Substitutions in a minibinder against a DUF5678 domain-containing protein

The target was a DUF5678 domain-containing protein from Chloroflexota, possibly a single domain of it: MITVPLRSNLADQLQNEATRRHTSVEVLANDWLEEQLWEAKREKINEEAERFRAQHSELLVQYAGEFVAMRDGVVIDHDPDLAALHDRVRAKYGDEPILMAPVTPEPEQVIKILGAQRRGPTQQTDLLDDATVLRLRARRE

The starting minibinder was: QVYRLNLAIEVGGIWVYNSAKVVVEDDDESNDEGFIKAFKFLEKQVDLVVKLYKSGKISPFDFKRNLKQIIKYAKILLKLYKKYKKQ

Here is the predicted structure of the unmutated complex.
């Protein structure tokens, strides 16, 4: 258990919101922190995945047909058996967010969607903007 | 145009990463094959998340968050489908 002092304005606001939701400050604060910490872990894993894809050609030479465990852009362990790799990495690194990914011939699955009446990037950019904005905002928070 | 459907499932502190890169091309008449493949990718992720939850390998919190993310991607795919099929 850790104790974190809150500024009085935050403590008051948290109590008011907990009262409004008919819950306790403890439940509400833990729910919000768990959500934010999950998003932070997910963001870190997405960054590791970018590093994995950037290194994929090198990884394919060394580890084709295996799973790799990556920490901060570095392969820390590998195994053709995901369960064996998972058990070793968990034993050594605990609950640290570590990427585990298969080294397949392609760095990721590609799905093509064909839209015959679509030209010009402006309309396609509009379809991407909502998802991109949400991802960028989540990273800053 | 490129979308990345990223799903990171936490199993015992280790993050199993699944992604698909969705590429939208203007080369042909629209057809359903790409959309079917994209929705099947999401269906497989739902099946995995449900299986892990039922076997006790992920928490109710992780279950909820992963499903919300899959639903978010499904909504994006539906918007694309409506836009291209109505063209």
């Amino acid at each position: 258990m850790i104790t974190v002092p809150l500024r009085s304005n935050l403590a008051d606001q948290l109590q008011n919101e907990a009262t409004r939701r008919h819950t306790s400050v403890e439940v509400l604060a833990n729910d919000w922190l768990e959500e934010q910490l999950w998003e932070a872990k997910r963001e870190k894993i997405n960054e590791e995945a970018e590093r994995f894809r950037a290194q994929h050609s090198e990884l394919l030479v060394q580890y084709a047909g295996e799973f790799v465990a990556m920490r901060d852009g570095v392969v820390i362990d590998h195994d053709p058996d995901l369960a064996a790799l998972h058990d070793r990495v968990r034993a050594k690194y605990g609950d640290e967010p570590i990427l585990m990914a298969p080294v397949t011939p392609e760095p990721e699955q590609v799905i093509k969607i064909l839209g015959a009446q679509r030209r010009g990037p402006t309309q396609q950019t509009d379809l991407l903007d909502d998802a991109t904005v949400l991802r960028l905002r989540a990273r800053r928070e | 145009q490129v979308y990345r459907l990223n799903l990171a499932i936490e199993v015992g502190g280790i993050w199993v990463y699944n992604s698909a890169k969705v590429v939208v091309e203007d080369d042909d008449e629209s057809n359903d094959e790409g959309f079917i493949k994209a929705f099947k990718f999401l269906e497989k992720q739902v099946d995995l998340v449900v299986k892990l939850y039922k076997s006790g390998k992920i928490s109710p919190f992780d279950f909820k968050r992963n499903l919300k993310q899959i639903i978010k991607y499904a909504k994006i795919l539906l918007k694309l489908y409506k836009k291209y099929k109505k063209q």

All structures, and the direction of every change in binding, were computed predictions that no measurement confirmed.

1. I14L, in the binder's third strand, had a neutral influence on predicted binding. Isoleucine lay against target H86, V89 and M100, and leucine kept those neighbors while also reaching R90. The site seemed to accept either aliphatic shape. The starting design remained the parent sequence, the best so far and the basis of the next mutant.

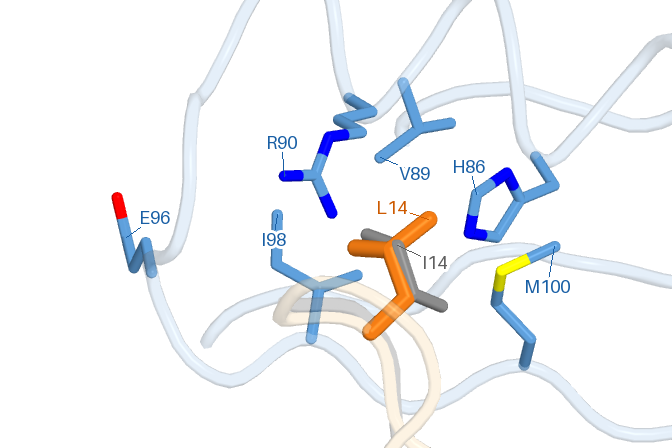
I14L near target H86, V89, R90 and M100, with the old side chain gray, the new one orange and target residues blue. In every panel, a dashed line is a polar contact in that particular model; the discussion ignores those that don't recur across predictions.

2. The L80F mutant was predicted to bind about as tightly as the parent sequence and was set aside. In the second helix, binder L80 and K83 had rested on target L127. Both contacts disappeared with the bulkier phenylalanine, suggesting that they contributed little.

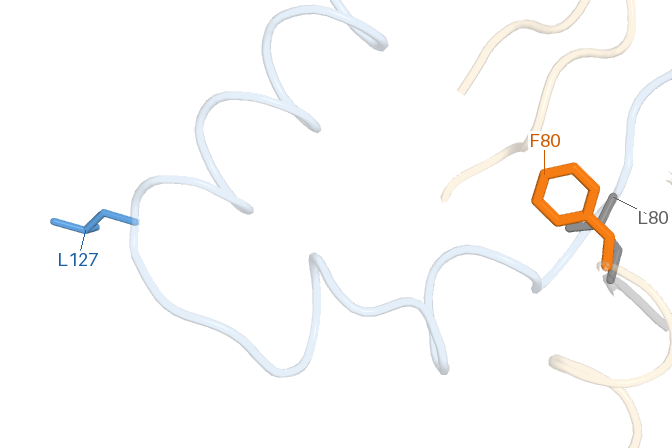
L80F with target L127.

3. With N6Y, the binder was expected to associate about as readily as the parent sequence. This loop position kept its backbone hydrogen bond to target R42, and tyrosine added packing against target N46. The binder shifted without evident benefit, so asparagine stayed.

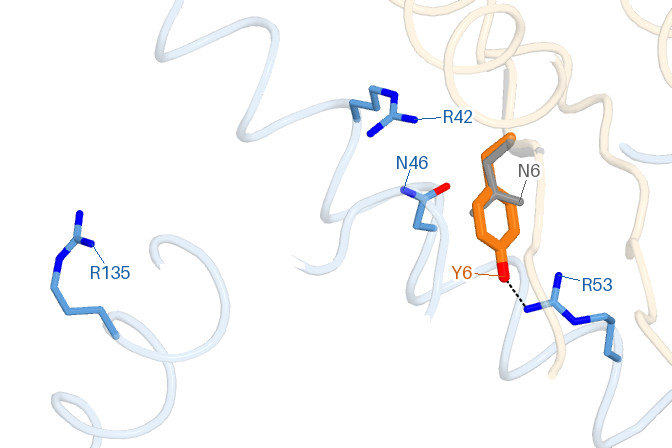
N6Y among target R42, N46, R53 and R135.

4. The L80N mutant bound about equally well in the prediction and was not kept. The pose moved, and binder positions 80 and 83 again let go of target L127. With both aromatic and small polar replacements tolerated, this leucine appeared dispensable.

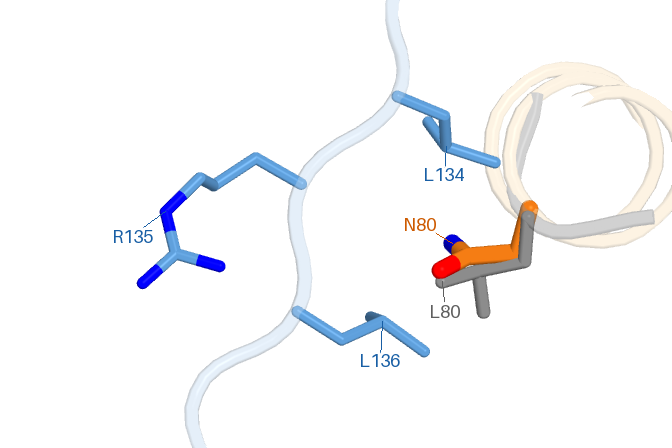
L80N near target L134, R135 and L136, with the old binder laid onto the new pose.

5. Q1E was computed to be neutral for binding. The binder's first residue had touched target Q124, whereas the charged glutamate found no lasting partner in a shifted pose. The parent sequence was unchanged.

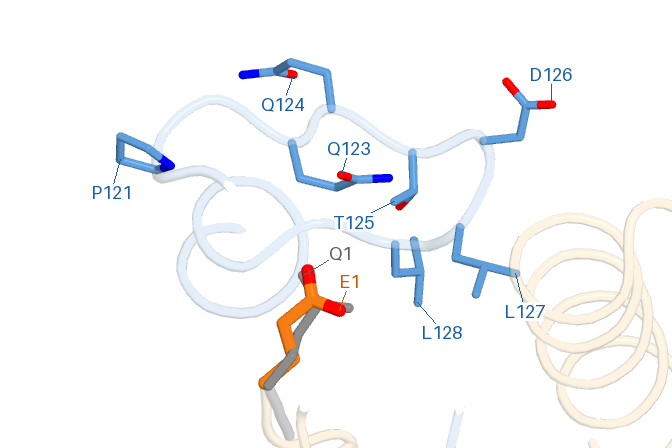
Q1E with target Q123, Q124, T125 and D126.

6. R65L, in the second helix, was predicted to favor binding. Arginine had packed against target E35 and W38 and formed a salt bridge with E35. Leucine gave up the bridge but kept both neighbors, so a compact hydrophobic group may have suited the tryptophan ring better. Binder E10 also gained contact with target W38, and binder Y84 with target A116. This mutant became the parent sequence.

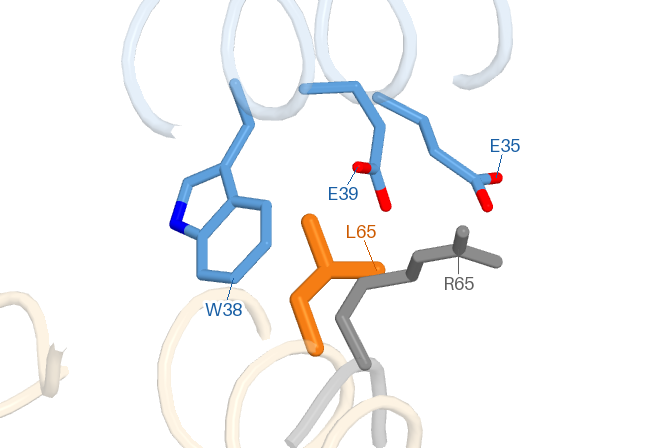
R65L beside target E35, W38 and E39.

7. The R4Y mutant was modelled as binding less tightly than the parent sequence and was dropped. In the first strand, binder R4 had formed a salt bridge with target E108, despite lying against the similarly charged target R53. Tyrosine only grazed E108, and the pose shifted. The lost attraction probably outweighed any relief from repulsion.

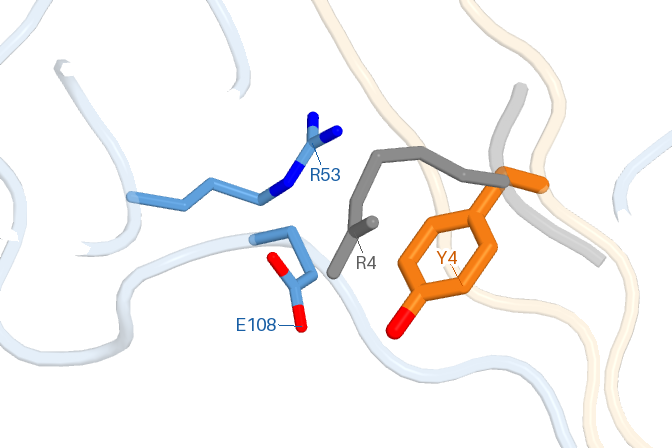
R4Y with target R53 and E108.

8. With R4M+D26N, the binder was expected to associate far less readily, and neither substitution was kept. Methionine removed the charge that had paired with target E108, while binder D26, in a loop, had only brushed target Q117. The mutant could not be placed reliably, so its contacts were unknown and the blame could not be divided.

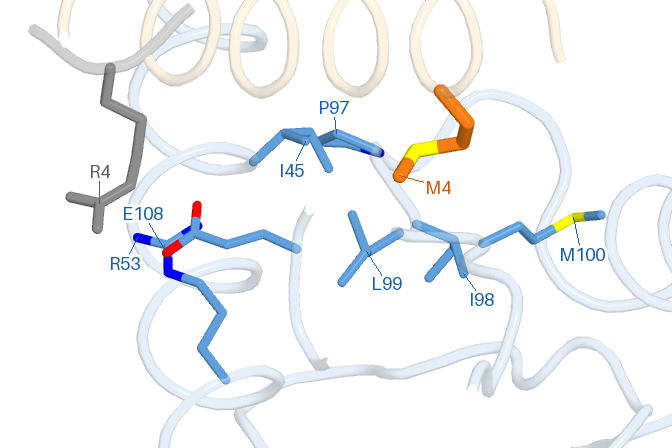
R4M laid onto the earlier design's pose, near target I45, R53, L99 and E108.

9. The R4A mutant bound worse in the prediction, and arginine stayed. Alanine, short and uncharged, held no stable contact with the target. In the altered pose, binder K21 formed a salt bridge with target E108, apparently without making up the loss. Together with R4Y, this suggested that position 4 needed a long, positive side chain.

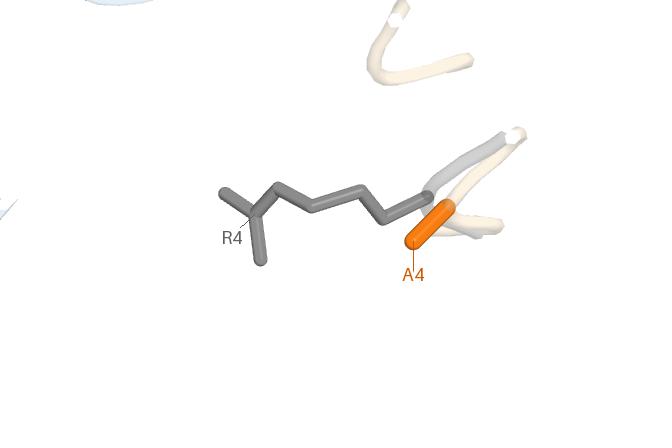
R4A, with the old binder laid onto the new pose and no target residue near enough to draw.

10. E25K+Y84P was computed to destabilize binding and was discarded. In the fourth strand, lysine preserved the main-chain hydrogen bonds to target I113 and G115 and the contact with L114. Proline lost the tyrosine's contact with target A116 and may have disturbed the end of the second helix, but its effect could not be separated from the charge reversal.

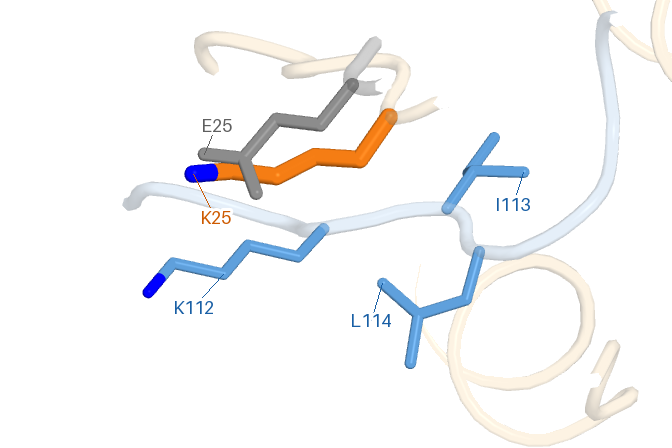
E25K alongside target K112, I113 and L114.

11. D27K, in a binder loop, had a neutral influence on predicted binding. Aspartate had skimmed target L114 and G115, and lysine settled against L114. The shifted binder gained backbone hydrogen bonds to target R42 and R90, while its E10 left target W38. These exchanges brought no clear advantage, and the parent sequence stood.

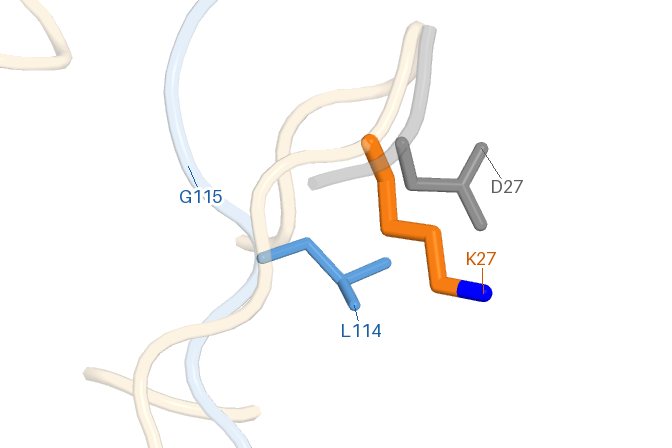
D27K next to target L114 and G115.

12. The F61Y+L77R mutant was predicted to bind far less tightly than the parent sequence and was abandoned. In the second helix, F61 had leaned on target E34, and L77 had scarcely reached target I113. No dependable pose emerged for the mutant. Replacing leucine with a charged residue might have upset the binder's own packing, but neither substitution was tested alone.

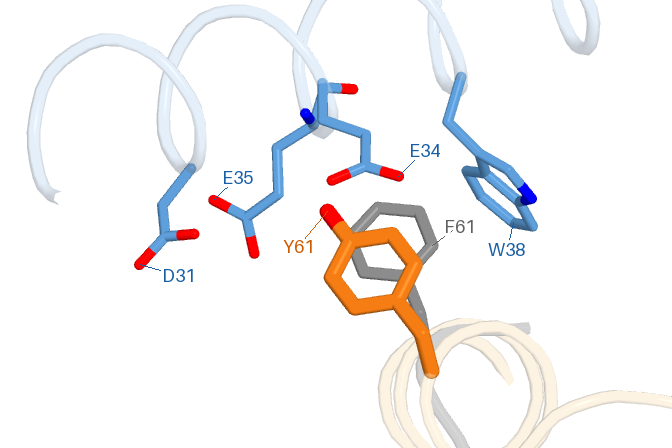
F61Y near target D31, E34, E35 and W38.

13. With E10N+I71K, the binder was expected to associate far more readily, and this became the parent sequence. Position 10, in the second strand, lay against target W38 before and after, while position 71, in the second helix, had no persistent target contact in either form. As the pose changed, binder N6 gained a hydrogen bond to target N46, and binder Y17 reached target F52 and A101. That seating may have helped, but the substituted residues' own contacts did not explain the gain, and neither could take sole credit.

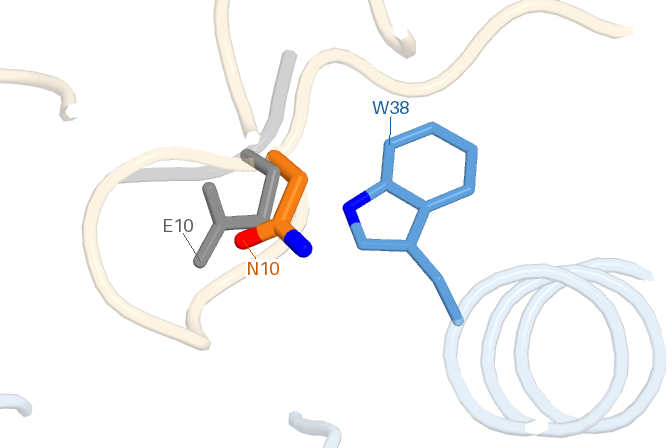
E10N against target W38.

14. The N66D mutant bound about equally well in the prediction and was not carried forward. Both side chains, in the second helix, made only glancing contact with target W38. The repositioned binder gained a salt bridge from its K57 to target D87 but lost the new contacts with target N46, F52 and A101, perhaps an even trade.

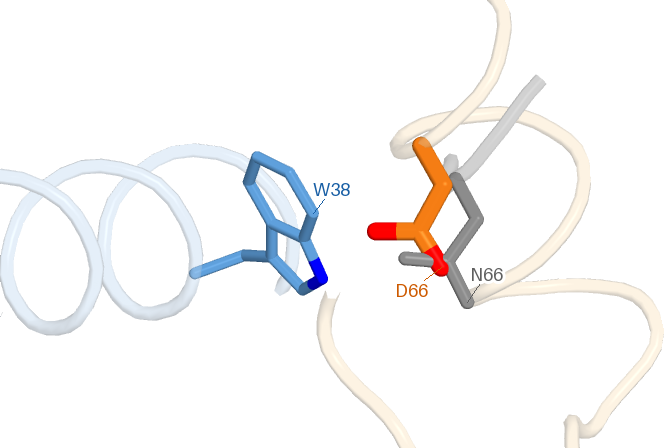
N66D near target W38.

15. S19D was computed to stabilize binding and joined the parent sequence. In this loop, serine had hydrogen-bonded to target E108, whereas aspartate formed a salt bridge with target R53. Because R53 also lay near binder R4, a negative charge plausibly eased the crowding of positive ones. In the adjusted pose, binder N6 and A8 gained backbone hydrogen bonds to target R42, and binder Y17 reached target P102.

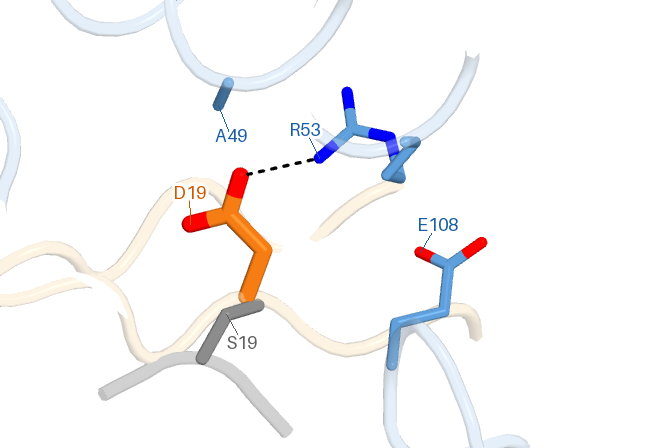
S19D with target A49, R53 and E108.

16. N10V was predicted to strongly disfavor binding, and asparagine was retained. Valine still lay against target W38, but the binder moved. Its A8 lost the bond to target R42, its Y17 left target F52 and A101, and its D19 approached the negative target E108. A small polar residue at position 10 may have supported a seating that the branched, hydrophobic valine did not.

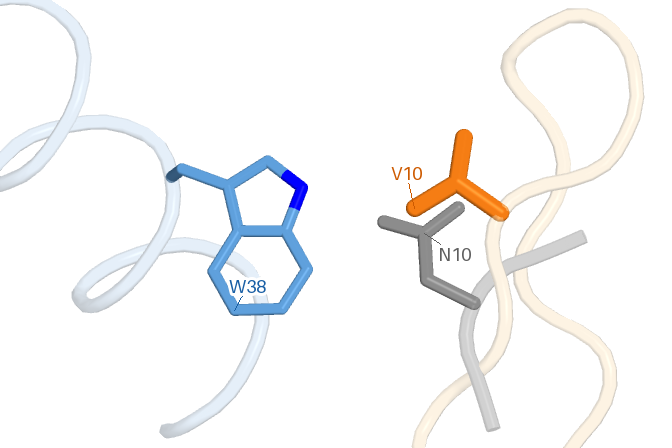
N10V against target W38.

The best design overall carried E10N+S19D+R65L+I71K and was predicted to bind far better than the start, with a confidently modelled interface: QVYRLNLAINVGGIWVYNDAKVVVEDDDESNDEGFIKAFKFLEKQVDLVVKLYKSGKISPFDFKLNLKQIKKYAKILLKLYKKYKKQ

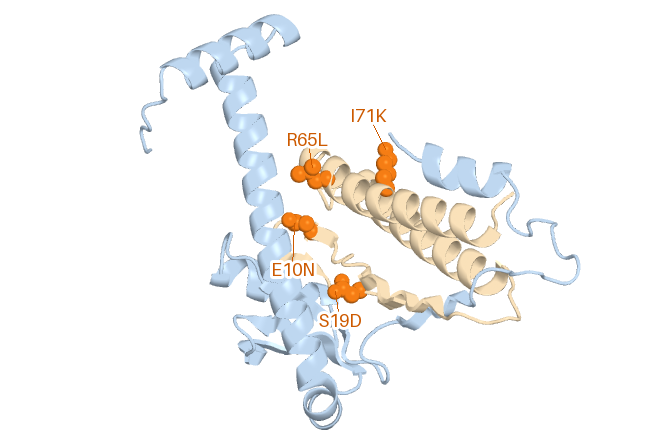
The whole final complex, with the target pale blue, the binder pale orange and side chains that differ from the start as orange spheres.

The predictions favored a binder that paired its backbone with the target's. Binder W15 and Y17 did so at target I98 and M100, and binder K21, V23 and E25 along target Q109 to G115. Hydrophobic side chains surrounded this pairing: binder I14 on target V89 and M100, W15 on target W38 and I45, Y17 on target F52 and L99, and V22 and F35 on target I113. In the final model, the first helix also met target L128 and L136 through F39, and target R135 and R139 through the acidic E43 and D47. Most of these positions were never varied, so their importance was inferred from contacts.

Among the binder positions tested, the predictions favored arginine at 4 facing target E108, aspartate at 19 facing target R53, leucine at 65 beside target W38, and asparagine at 10, which arrived together with lysine at 71. Positions 1, 6, 14, 27, 66 and 80 tolerated the substitutions tried. The predictions argued against uncharged replacements for R4, valine at 10, and the combinations E25K+Y84P and F61Y+L77R.